# Mutating a nanobody against methylenetetrahydrofolate reductase

The target is methylenetetrahydrofolate reductase.

Target sequence: MLPTRLEIIPTQGVIPAVLAKVPTSTTLTVTCLPHHGVERTMETAVALAGHGFTVVPHLAARAIGSREQLARLIRSAAGAGIAEIFAIGGDTAVPAGPYSSSESLMREIVELSGRTIKLGVAGYPEGHPSISRLQLMESLQAKAELADHVVTQMCFSVPTIAEYIAGLRSEGVLLPVWAGVAGSAPRTKLVFLATKIGVGSSLRFITGKGALGRQLLSGSRYQPGALIRDLTSLPKPPDGIHLYTFNALDAVDSRP

Starting nanobody, numbered sequentially rather than by an antibody scheme: QVQLQESGGGLVQPGGSLRLSCAASGFTLSDSLMNWVRQAPEKGLEWVSAIISSLNLTYYKDSVKGRFTVSRDNAKNTLYLQMNSLKPEDAAQYYCAKDEVLGNVLTEYRGQGTQVTVSS

Predicted structure:
Amino acid sequence: MLPTRLEIIPTQGVIPAVLAKVPTSTTLTVTCLPHHGVERTMETAVALAGHGFTVVPHLAARAIGSREQLARLIRSAAGAGIAEIFAIGGDTAVPAGPYSSSESLMREIVELSGRTIKLGVAGYPEGHPSISRLQLMESLQAKAELADHVVTQMCFSVPTIAEYIAGLRSEGVLLPVWAGVAGSAPRTKLVFLATKIGVGSSLRFITGKGALGRQLLSGSRYQPGALIRDLTSLPKPPDGIHLYTFNALDAVDSRP
Amino acid sequence: QVQLQESGGGLVQPGGSLRLSCAASGFTLSDSLMNWVRQAPEKGLEWVSAIISSLNLTYYKDSVKGRFTVSRDNAKNTLYLQMNSLKPEDAAQYYCAKDEVLGNVLTEYRGQGTQVTVSS
Repeated sequence: MLPTRLEIIPTQGVIPAVLAKVPTSTTLTVTCLPHHGVERTMETAVALAGHGFTVVPHLAARAIGSREQLARLIRSAAGAGIAEIFAIGGDTAVPAGPYSSSESLMREIVELSGRTIKLGVAGYPEGHPSISRLQLMESLQAKAELADHVVTQMCFSVPTIAEYIAGLRSEGVLLPVWAGVAGSAPRTKLVFLATKIGVGSSLRFITGKGALGRQLLSGSRYQPGALIRDLTSLPKPPDGIHLYTFNALDAVDSRP
Repeated sequence: QVQLQESGGGLVQPGGSLRLSCAASGFTLSDSLMNWVRQAPEKGLEWVSAIISSLNLTYYKDSVKGRFTVSRDNAKNTLYLQMNSLKPEDAAQYYCAKDEVLGNVLTEYRGQGTQVTVSS
């Protein structure tokens, strides 16, 4: 059984839902919503840490308005016993402050924390809609000395994930890899998501049977169990699973 | 700010018809995954219908196929659910829901709902 972390979205009702449904031994990650910003993410992470969870907040470089704000966020994390941050660049066109890339954010976190906070970075098994494969690899290599692991963008193809990991190793990137896996969700939602985030090449795994499954989208839910079992069975499996729950916590830890 | 306002609910006899509306503001319907969901007393939330505008696709729960039709009017930024041949089991609070991708996250926005009651 691969180690599994649960990604949650810091909505108003998420903390009560987590407390009701998720064992305290579970590691949670807290994503950053563009309109809620890094403050909401950190507030939610600190609150969950106060309830005894191990929590990893996401910080988006472009959402941080100043060095002073970042320093306060890092102090809040440290004060709550948070020992890991997932660093991302963020999607806004204009940075709110001095950090335009995850690399620049990571360097500042290392300075502010004295390297006491572990850092995760993003990987893209199916590429990115606006960044070339070469640029993605170069960016990852530049961050590798600062990072403690890679978390991949969700992907629905076992061979694609396996090839991505092998490609990292051939380029000298030895970081542990957490495979991003979509949790249980209506297939219509995952089709929509896949087209928006550029993972359309694995779209057929959502729709089933290798065809655009118009009939297969009629209210059926995707379940991650088969994908997780197949990843676990690889000769060289990923180091863990990063499960995108979409706050659908009812199916947590029951099977995959 | 995303806002969804449902209307058109009411009391109808079995076999009757209702048309629900969902007025949207703060976003463009044509760029969204829109859903109708419903909740009957003492039951969980149940998905009814979806429209993916960018793919020109509509979807229905099997129990409502042929009776319900989802549609939209882009000029009015309004989603509709035409409900025909209504049955007692269709009685519920009906919600219009929008799904949005924010970064790597699927986020749902839902309106206040409108009540549909089916009784003799």

All structures and binding effects here are computed, and it would take experiments to confirm them.

## 1. I52F

Binder Ile52, in CDR2, rests against target Val191 and Phe192. The way I see it, I52F is a non-event for predicted binding, so the starting design remains the parent sequence.

The new ring keeps target Phe192 and trades Val191 for Thr195. Elsewhere, binder Leu33 picks up target Thr188 and binder Asp99 picks up Phe192, while binder Tyr59 loses Arg214. The gains and losses probably cancel.

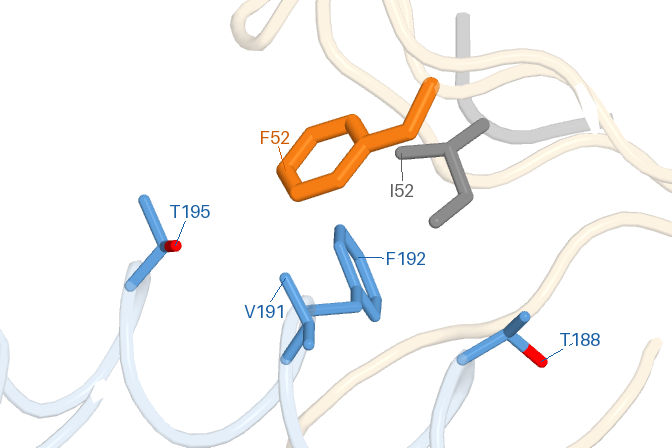
I52F, with the old side chain in gray, the new one in orange, and target Thr188, Val191, Phe192 and Thr195 in blue. The close-ups each come from a single predicted structure, whose polar contacts are dashed; the text goes by what most predictions agree on, which may be fewer bonds.

## 2. D31T and L106N

Binder Asp31, in CDR1, only grazes target Phe192 and Lys196, whereas Leu106, in CDR3, packs against target Lys189 and Phe246. Engineered into the parent sequence, D31T and L106N are predicted to loosen binding, and both are dropped.

The variant has no reliable pose from which to read contacts. I suspect a polar amide is a poor substitute for leucine beside an aromatic ring, but this step doesn't separate the mutations.

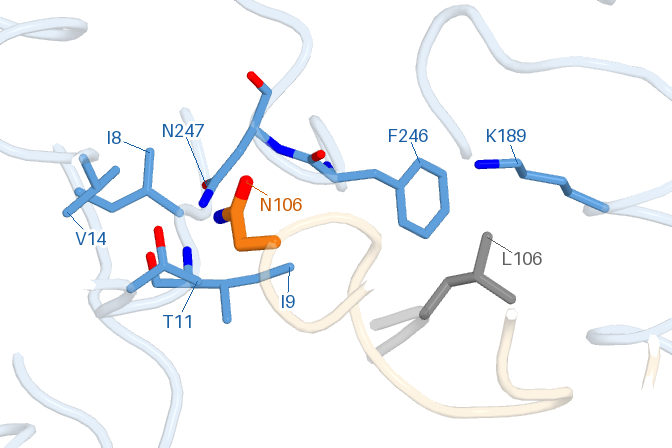
L106N, laid onto the parent's pose, with target residues including Ile9, Lys189 and Phe246.

## 3. S32V

Ser32, in the binder's CDR1, makes only glancing contact with target Phe192. The S32V variant's engagement with the target is expected to fade, so serine stays.

The modelled complex is too uncertain for its contacts to explain why. One possibility is that valine, branched close to the backbone, disturbs the shape of the loop.

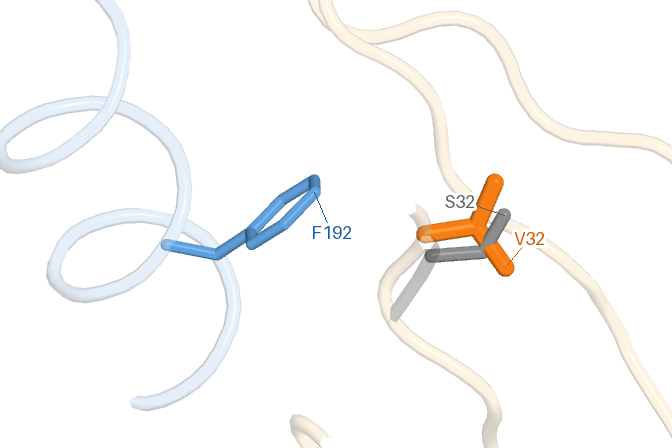
S32V beside target Phe192.

## 4. G103D

Binder Gly103, in CDR3, lies just within reach of target Asp91 and Ile197. Under G103D, the interface is predicted to become weaker, and glycine is kept.

No dependable binding arrangement emerges. Aspartate would put a side chain where there was none and a negative charge near target Asp91, so crowding and repulsion are both plausible.

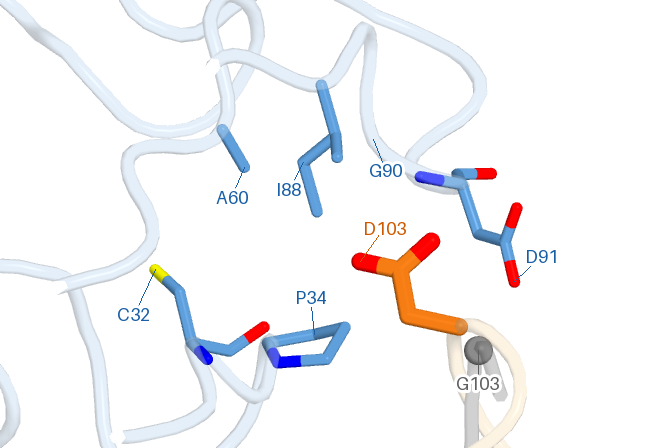
G103D with target residues including Cys32, Pro34, Gly90 and Asp91.

## 5. L33F, L102Y and L106G

Binder Leu33, in CDR1, sits on target Lys189 and Phe192. In CDR3, Leu102 meets target Pro34 and His35, and Leu106 meets target Lys189 and Phe246. Carrying L33F, L102Y and L106G, the binder is expected to attach less firmly, so none goes forward.

This variant can't be placed with confidence. Removing the side chain at 106 probably leaves a gap, although either new aromatic ring could also fit poorly.

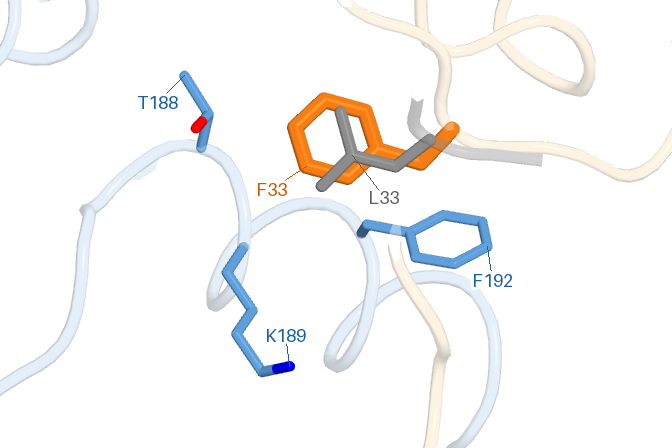
L33F with target Thr188, Lys189 and Phe192.

## 6. L33A and N104S

Binder Leu33 covers target Lys189 and Phe192, while Asn104, in CDR3, hydrogen-bonds to target Gln153. The way I see it, L33A with N104S is a loss for predicted binding, and the parent sequence stands.

Without a trustworthy pose, the cause is a guess. Both side chains get shorter, so alanine may give up packing and serine may fall short of the hydrogen bond.

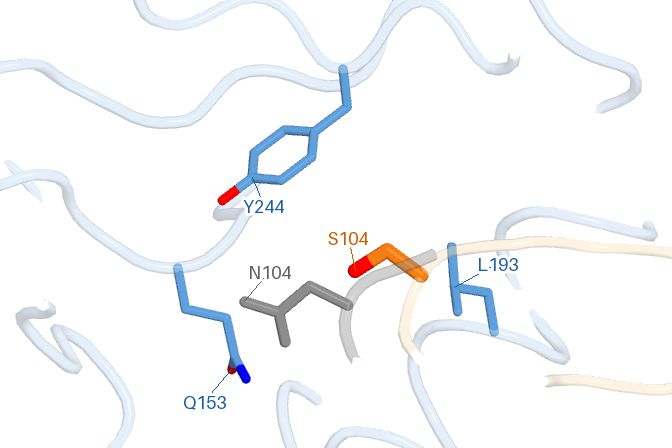
N104S with target Gln153, Leu193 and Tyr244.

## 7. Y59I

Binder Tyr59, in CDR2, lies against target Thr188, Arg214 and Leu217. Engineered into the parent sequence, the Y59I mutation tightens modelled binding and is carried forward.

Ile59 packs against target Leu216 and Leu217, and a compact aliphatic side chain may suit these leucines better than a large phenol does. Farther off, binder Asn104 gains a hydrogen bond to target Tyr244 and framework Trp47 loses target Ser218, so the effect may not be purely local.

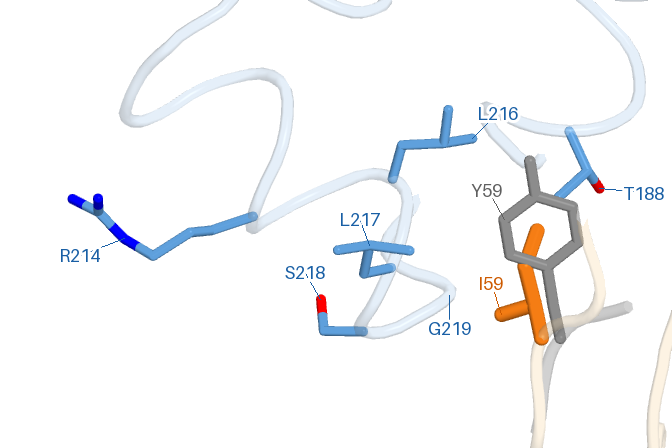
Y59I with target residues including Thr188, Arg214, Leu216 and Leu217.

## 8. D31I, V101Y and G103A

Binder Val101, in CDR3, nestles among target Phe192, Leu193 and Lys196. Binder Asp31 skims Phe192 and Lys196, and binder Gly103 skims target Asp91, Leu193 and Ile197. With D31I, V101Y and G103A together, predicted engagement fades sharply, and all three are discarded.

There is no convincing pose to inspect. Tyrosine may be too large for the space valine fills against the target helix, but the other two mutations could share the blame.

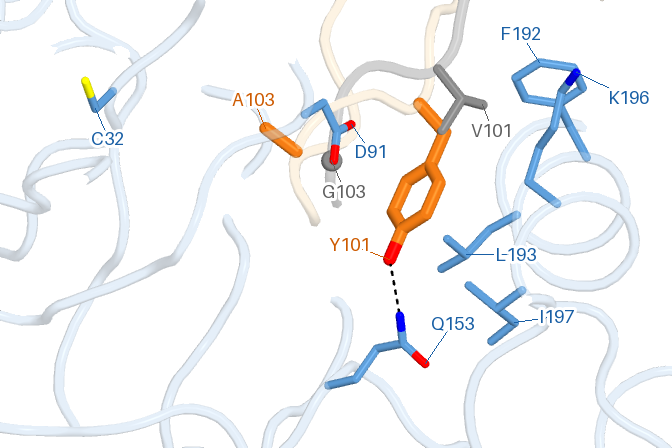
V101Y and G103A with target residues including Asp91, Phe192, Leu193, Lys196 and Ile197.

## 9. D31K

This step changes binder Asp31 alone, at the fringe of target Phe192 and Lys196. Under D31K, the computed interface becomes weaker, so aspartate stays.

Lys31 touches the same two residues just as lightly, so the contacts don't explain the loss. Charge might, since an acid near target Lys196 offers a longer-range attraction that lysine would turn into repulsion.

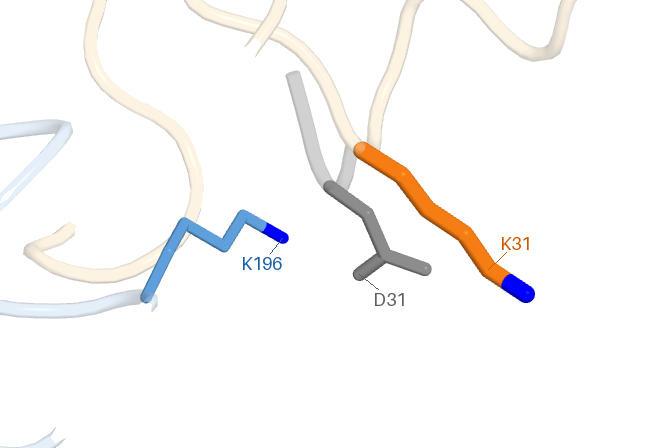
D31K near target Lys196.

## 10. L33M and L106F

In the current parent sequence, binder Leu33 contacts target Lys189 and Phe192, and binder Leu106 contacts target Lys189 and Leu193. Carrying L33M and L106F, the binder is predicted to attach more firmly, and this variant becomes the parent sequence.

Both positions keep their partners, while Met33 adds target Thr188 and Phe106 adds target Leu190 and Phe246. In CDR2, Ile52 gains packing on target Val191 and Phe192, and Leu55 on target Thr195. Two polar links disappear: binder Asn104's hydrogen bond to target Tyr244 and binder Glu108's salt bridge to target Lys189. Fuller hydrophobic packing seems to outweigh them, though neither mutation can be credited alone.

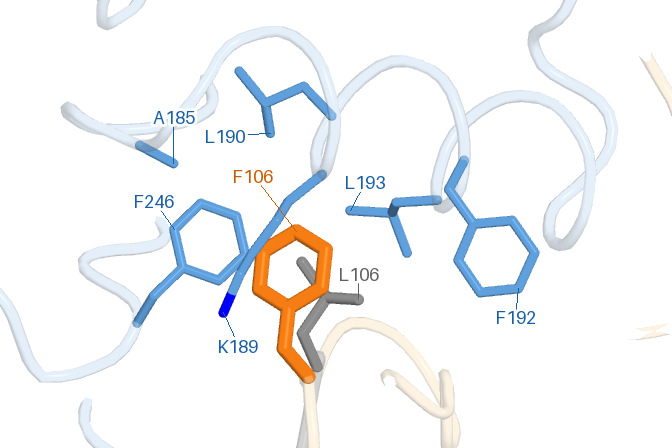
L106F with target residues including Lys189, Leu190, Leu193 and Phe246.

## 11. M33Y and F106V

Binder Met33 spans target Thr188, Lys189 and Phe192, and binder Phe106 sits among target Lys189, Leu190, Leu193 and Phe246. As I read the prediction, M33Y with F106V is a heavy loss for binding, and neither is kept.

The binder's placement becomes uncertain. Valine probably underfills the space the ring occupied, and a rigid tyrosine may not follow the helix surface as flexible methionine can.

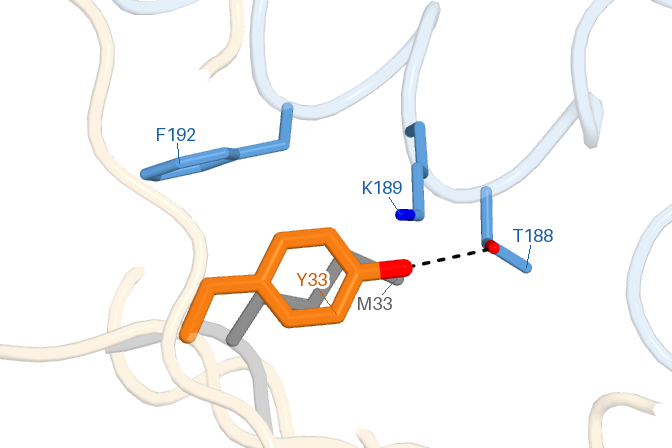
M33Y with target Thr188, Lys189 and Phe192.

## 12. D31W

Binder Asp31 still only brushes target Phe192 and Lys196. Built into the parent sequence, D31W is computed to loosen binding and is set aside.

Trp31 makes a backbone hydrogen bond with target Lys196, and binder Phe106 gains target Ala185, so the contacts don't account for the result. As with D31K, losing the negative charge may be the real cost.

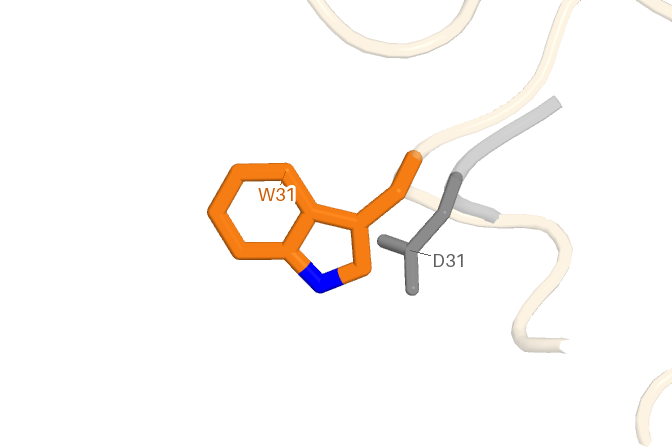
D31W, with no target residue close enough to be drawn.

## 13. L57I and V101P

Binder Leu57, in CDR2, leans on target Arg214, and binder Val101 on target Phe192, Leu193 and Lys196. The L57I and V101P variant's engagement is expected to fall off steeply, leaving the parent sequence unchanged.

No credible complex comes out. Proline is my main suspect because it restricts the CDR3 backbone and removes an amide hydrogen, but L57I is never tested separately.

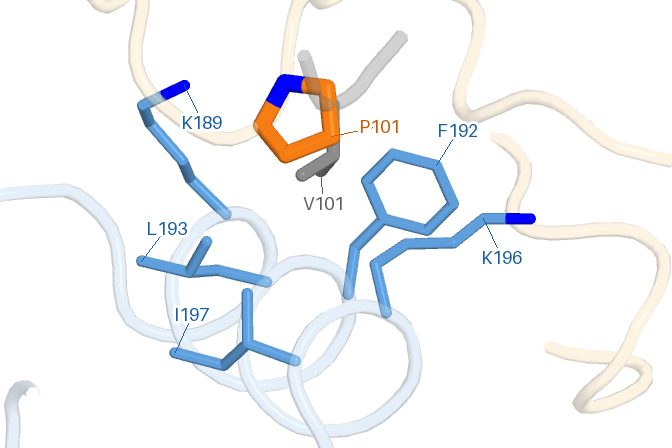
V101P with target residues including Phe192, Leu193 and Lys196.

## 14. L55Y

Binder Leu55, in CDR2, touches target Thr195. Under L55Y, the interface is predicted to become much weaker, so leucine remains.

The variant has no reliable pose, but here a single mutation is responsible. The longer, stiffer tyrosine may not fit beside the target helix without displacing CDR2.

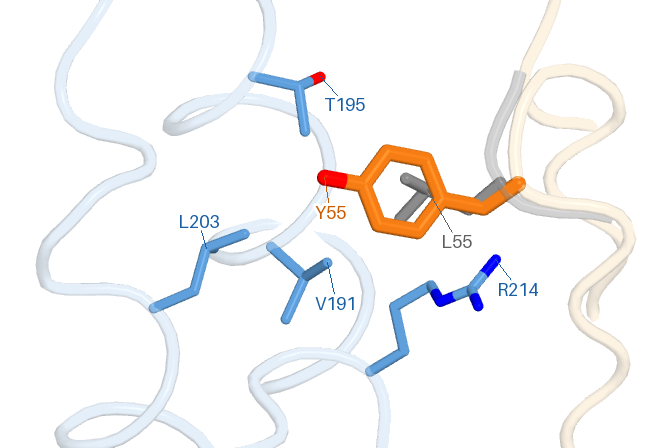
L55Y, laid onto the parent's pose, with target Val191, Thr195, Leu203 and Arg214.

## 15. I59V, V105T and F106W

Binder Ile59 now contacts target Thr188 and Ser218. In CDR3, Val105 meets the target's Ile9 and Leu33, and Phe106 meets target Lys189, Leu190, Leu193 and Phe246. Carrying I59V, V105T and F106W, the binder is expected to attach more firmly, and all three join the parent sequence.

Val59 packs against target Thr188 and Leu217, and Thr105 against target Ile9 and Phe246. Trp106 keeps the phenylalanine's partners and adds target Ala185. Binder Ala50 also reaches target Thr188, and binder Glu108 regains its salt bridge with target Lys189. The larger indole plausibly fills the hydrophobic site better, but the gain belongs to the trio.

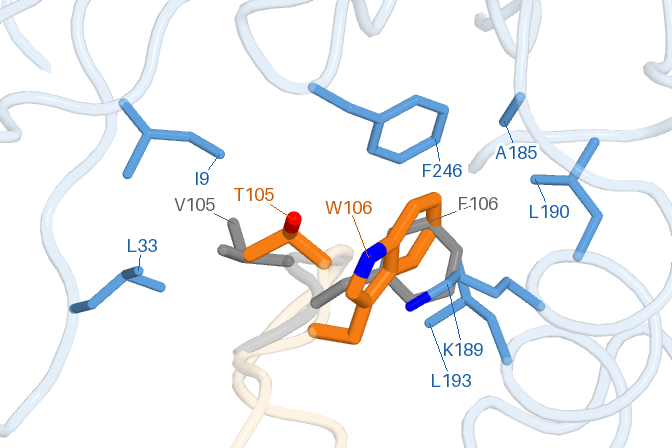
F106W and V105T with target Ile9, Leu33, Ala185, Lys189, Leu190, Leu193 and Phe246.

## 16. N104P

Binder Asn104 hydrogen-bonds to target Gln153 and rests on target Met154 and Tyr244. The way I see it, N104P is a loss for modelled binding, so asparagine stays.

Pro104 retains only Tyr244, and binder Ala50 slips off target Thr188. Proline's side chain cannot hydrogen-bond, which, along with the reduced packing, probably explains the drop.

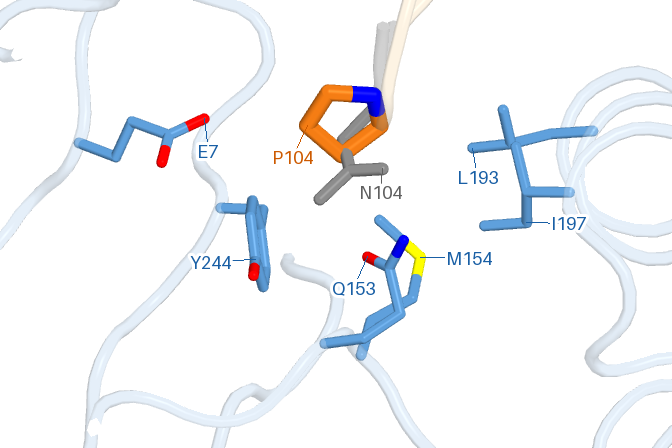
N104P with target residues including Gln153, Met154 and Tyr244.

## 17. N104V and W106D

Binder Asn104 engages target Gln153, Met154 and Tyr244, while binder Trp106 lies among target Ala185, Lys189, Leu190, Leu193 and Phe246. Engineered into the parent sequence, N104V and W106D greatly loosen predicted binding and are rejected.

With no dependable pose, I can only reason from chemistry. Valine can't replace the amide's hydrogen bond, and aspartate puts a small charged group in a largely greasy site, a cost that nearby target Lys189 seems unlikely to repay.

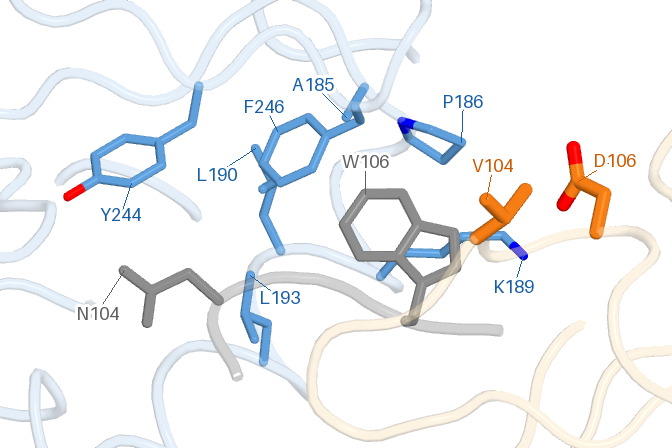
N104V and W106D, laid onto the parent's pose, with target residues including Lys189, Leu190, Leu193, Tyr244 and Phe246.

## What this target wants from a binder

The best design of the series is the one from step 15: QVQLQESGGGLVQPGGSLRLSCAASGFTLSDSMMNWVRQAPEKGLEWVSAIISSLNLTVYKDSVKGRFTVSRDNAKNTLYLQMNSLKPEDAAQYYCAKDEVLGNTWTEYRGQGTQVTVSS

It differs from the start by L33M, Y59V, V105T and L106W. It is predicted to bind far better, although confidence in its modelled interface is only moderate.

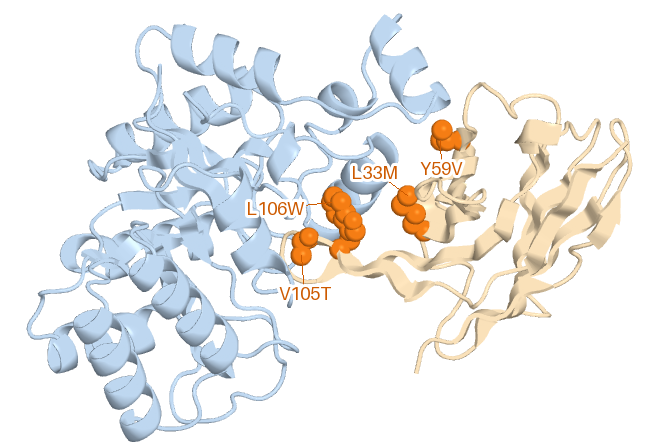
The final complex, with the target in pale blue, the binder in pale orange, and side chains that differ from the start as orange spheres.

The predictions favor close hydrophobic packing along the target helix from Thr188 to Lys196. At binder position 106 they point to a large aromatic that reaches target Leu190, Leu193 and Phe246, and at 33 to a flexible methionine. Both preferences come from combined mutations, as does the threonine at 105. Binder Val101 and Leu55 cover more of the helix, and position 59 does best with a compact aliphatic residue near target Leu217.

Around that core, the favored design keeps polar partners. Binder Asn104 hydrogen-bonds to target Gln153, and binder Asp99 and Glu108 form salt bridges with target Lys189. Binder Asp31, Ser32 and Gly103 hardly touch the target, yet every replacement tested alone there lowers predicted binding.

The predictions argue against tyrosine at binder position 55 and proline at 104. On the weaker evidence of combined mutations, they also disfavor small or polar residues at 106, alanine or aromatics at 33, and tyrosine or proline at 101.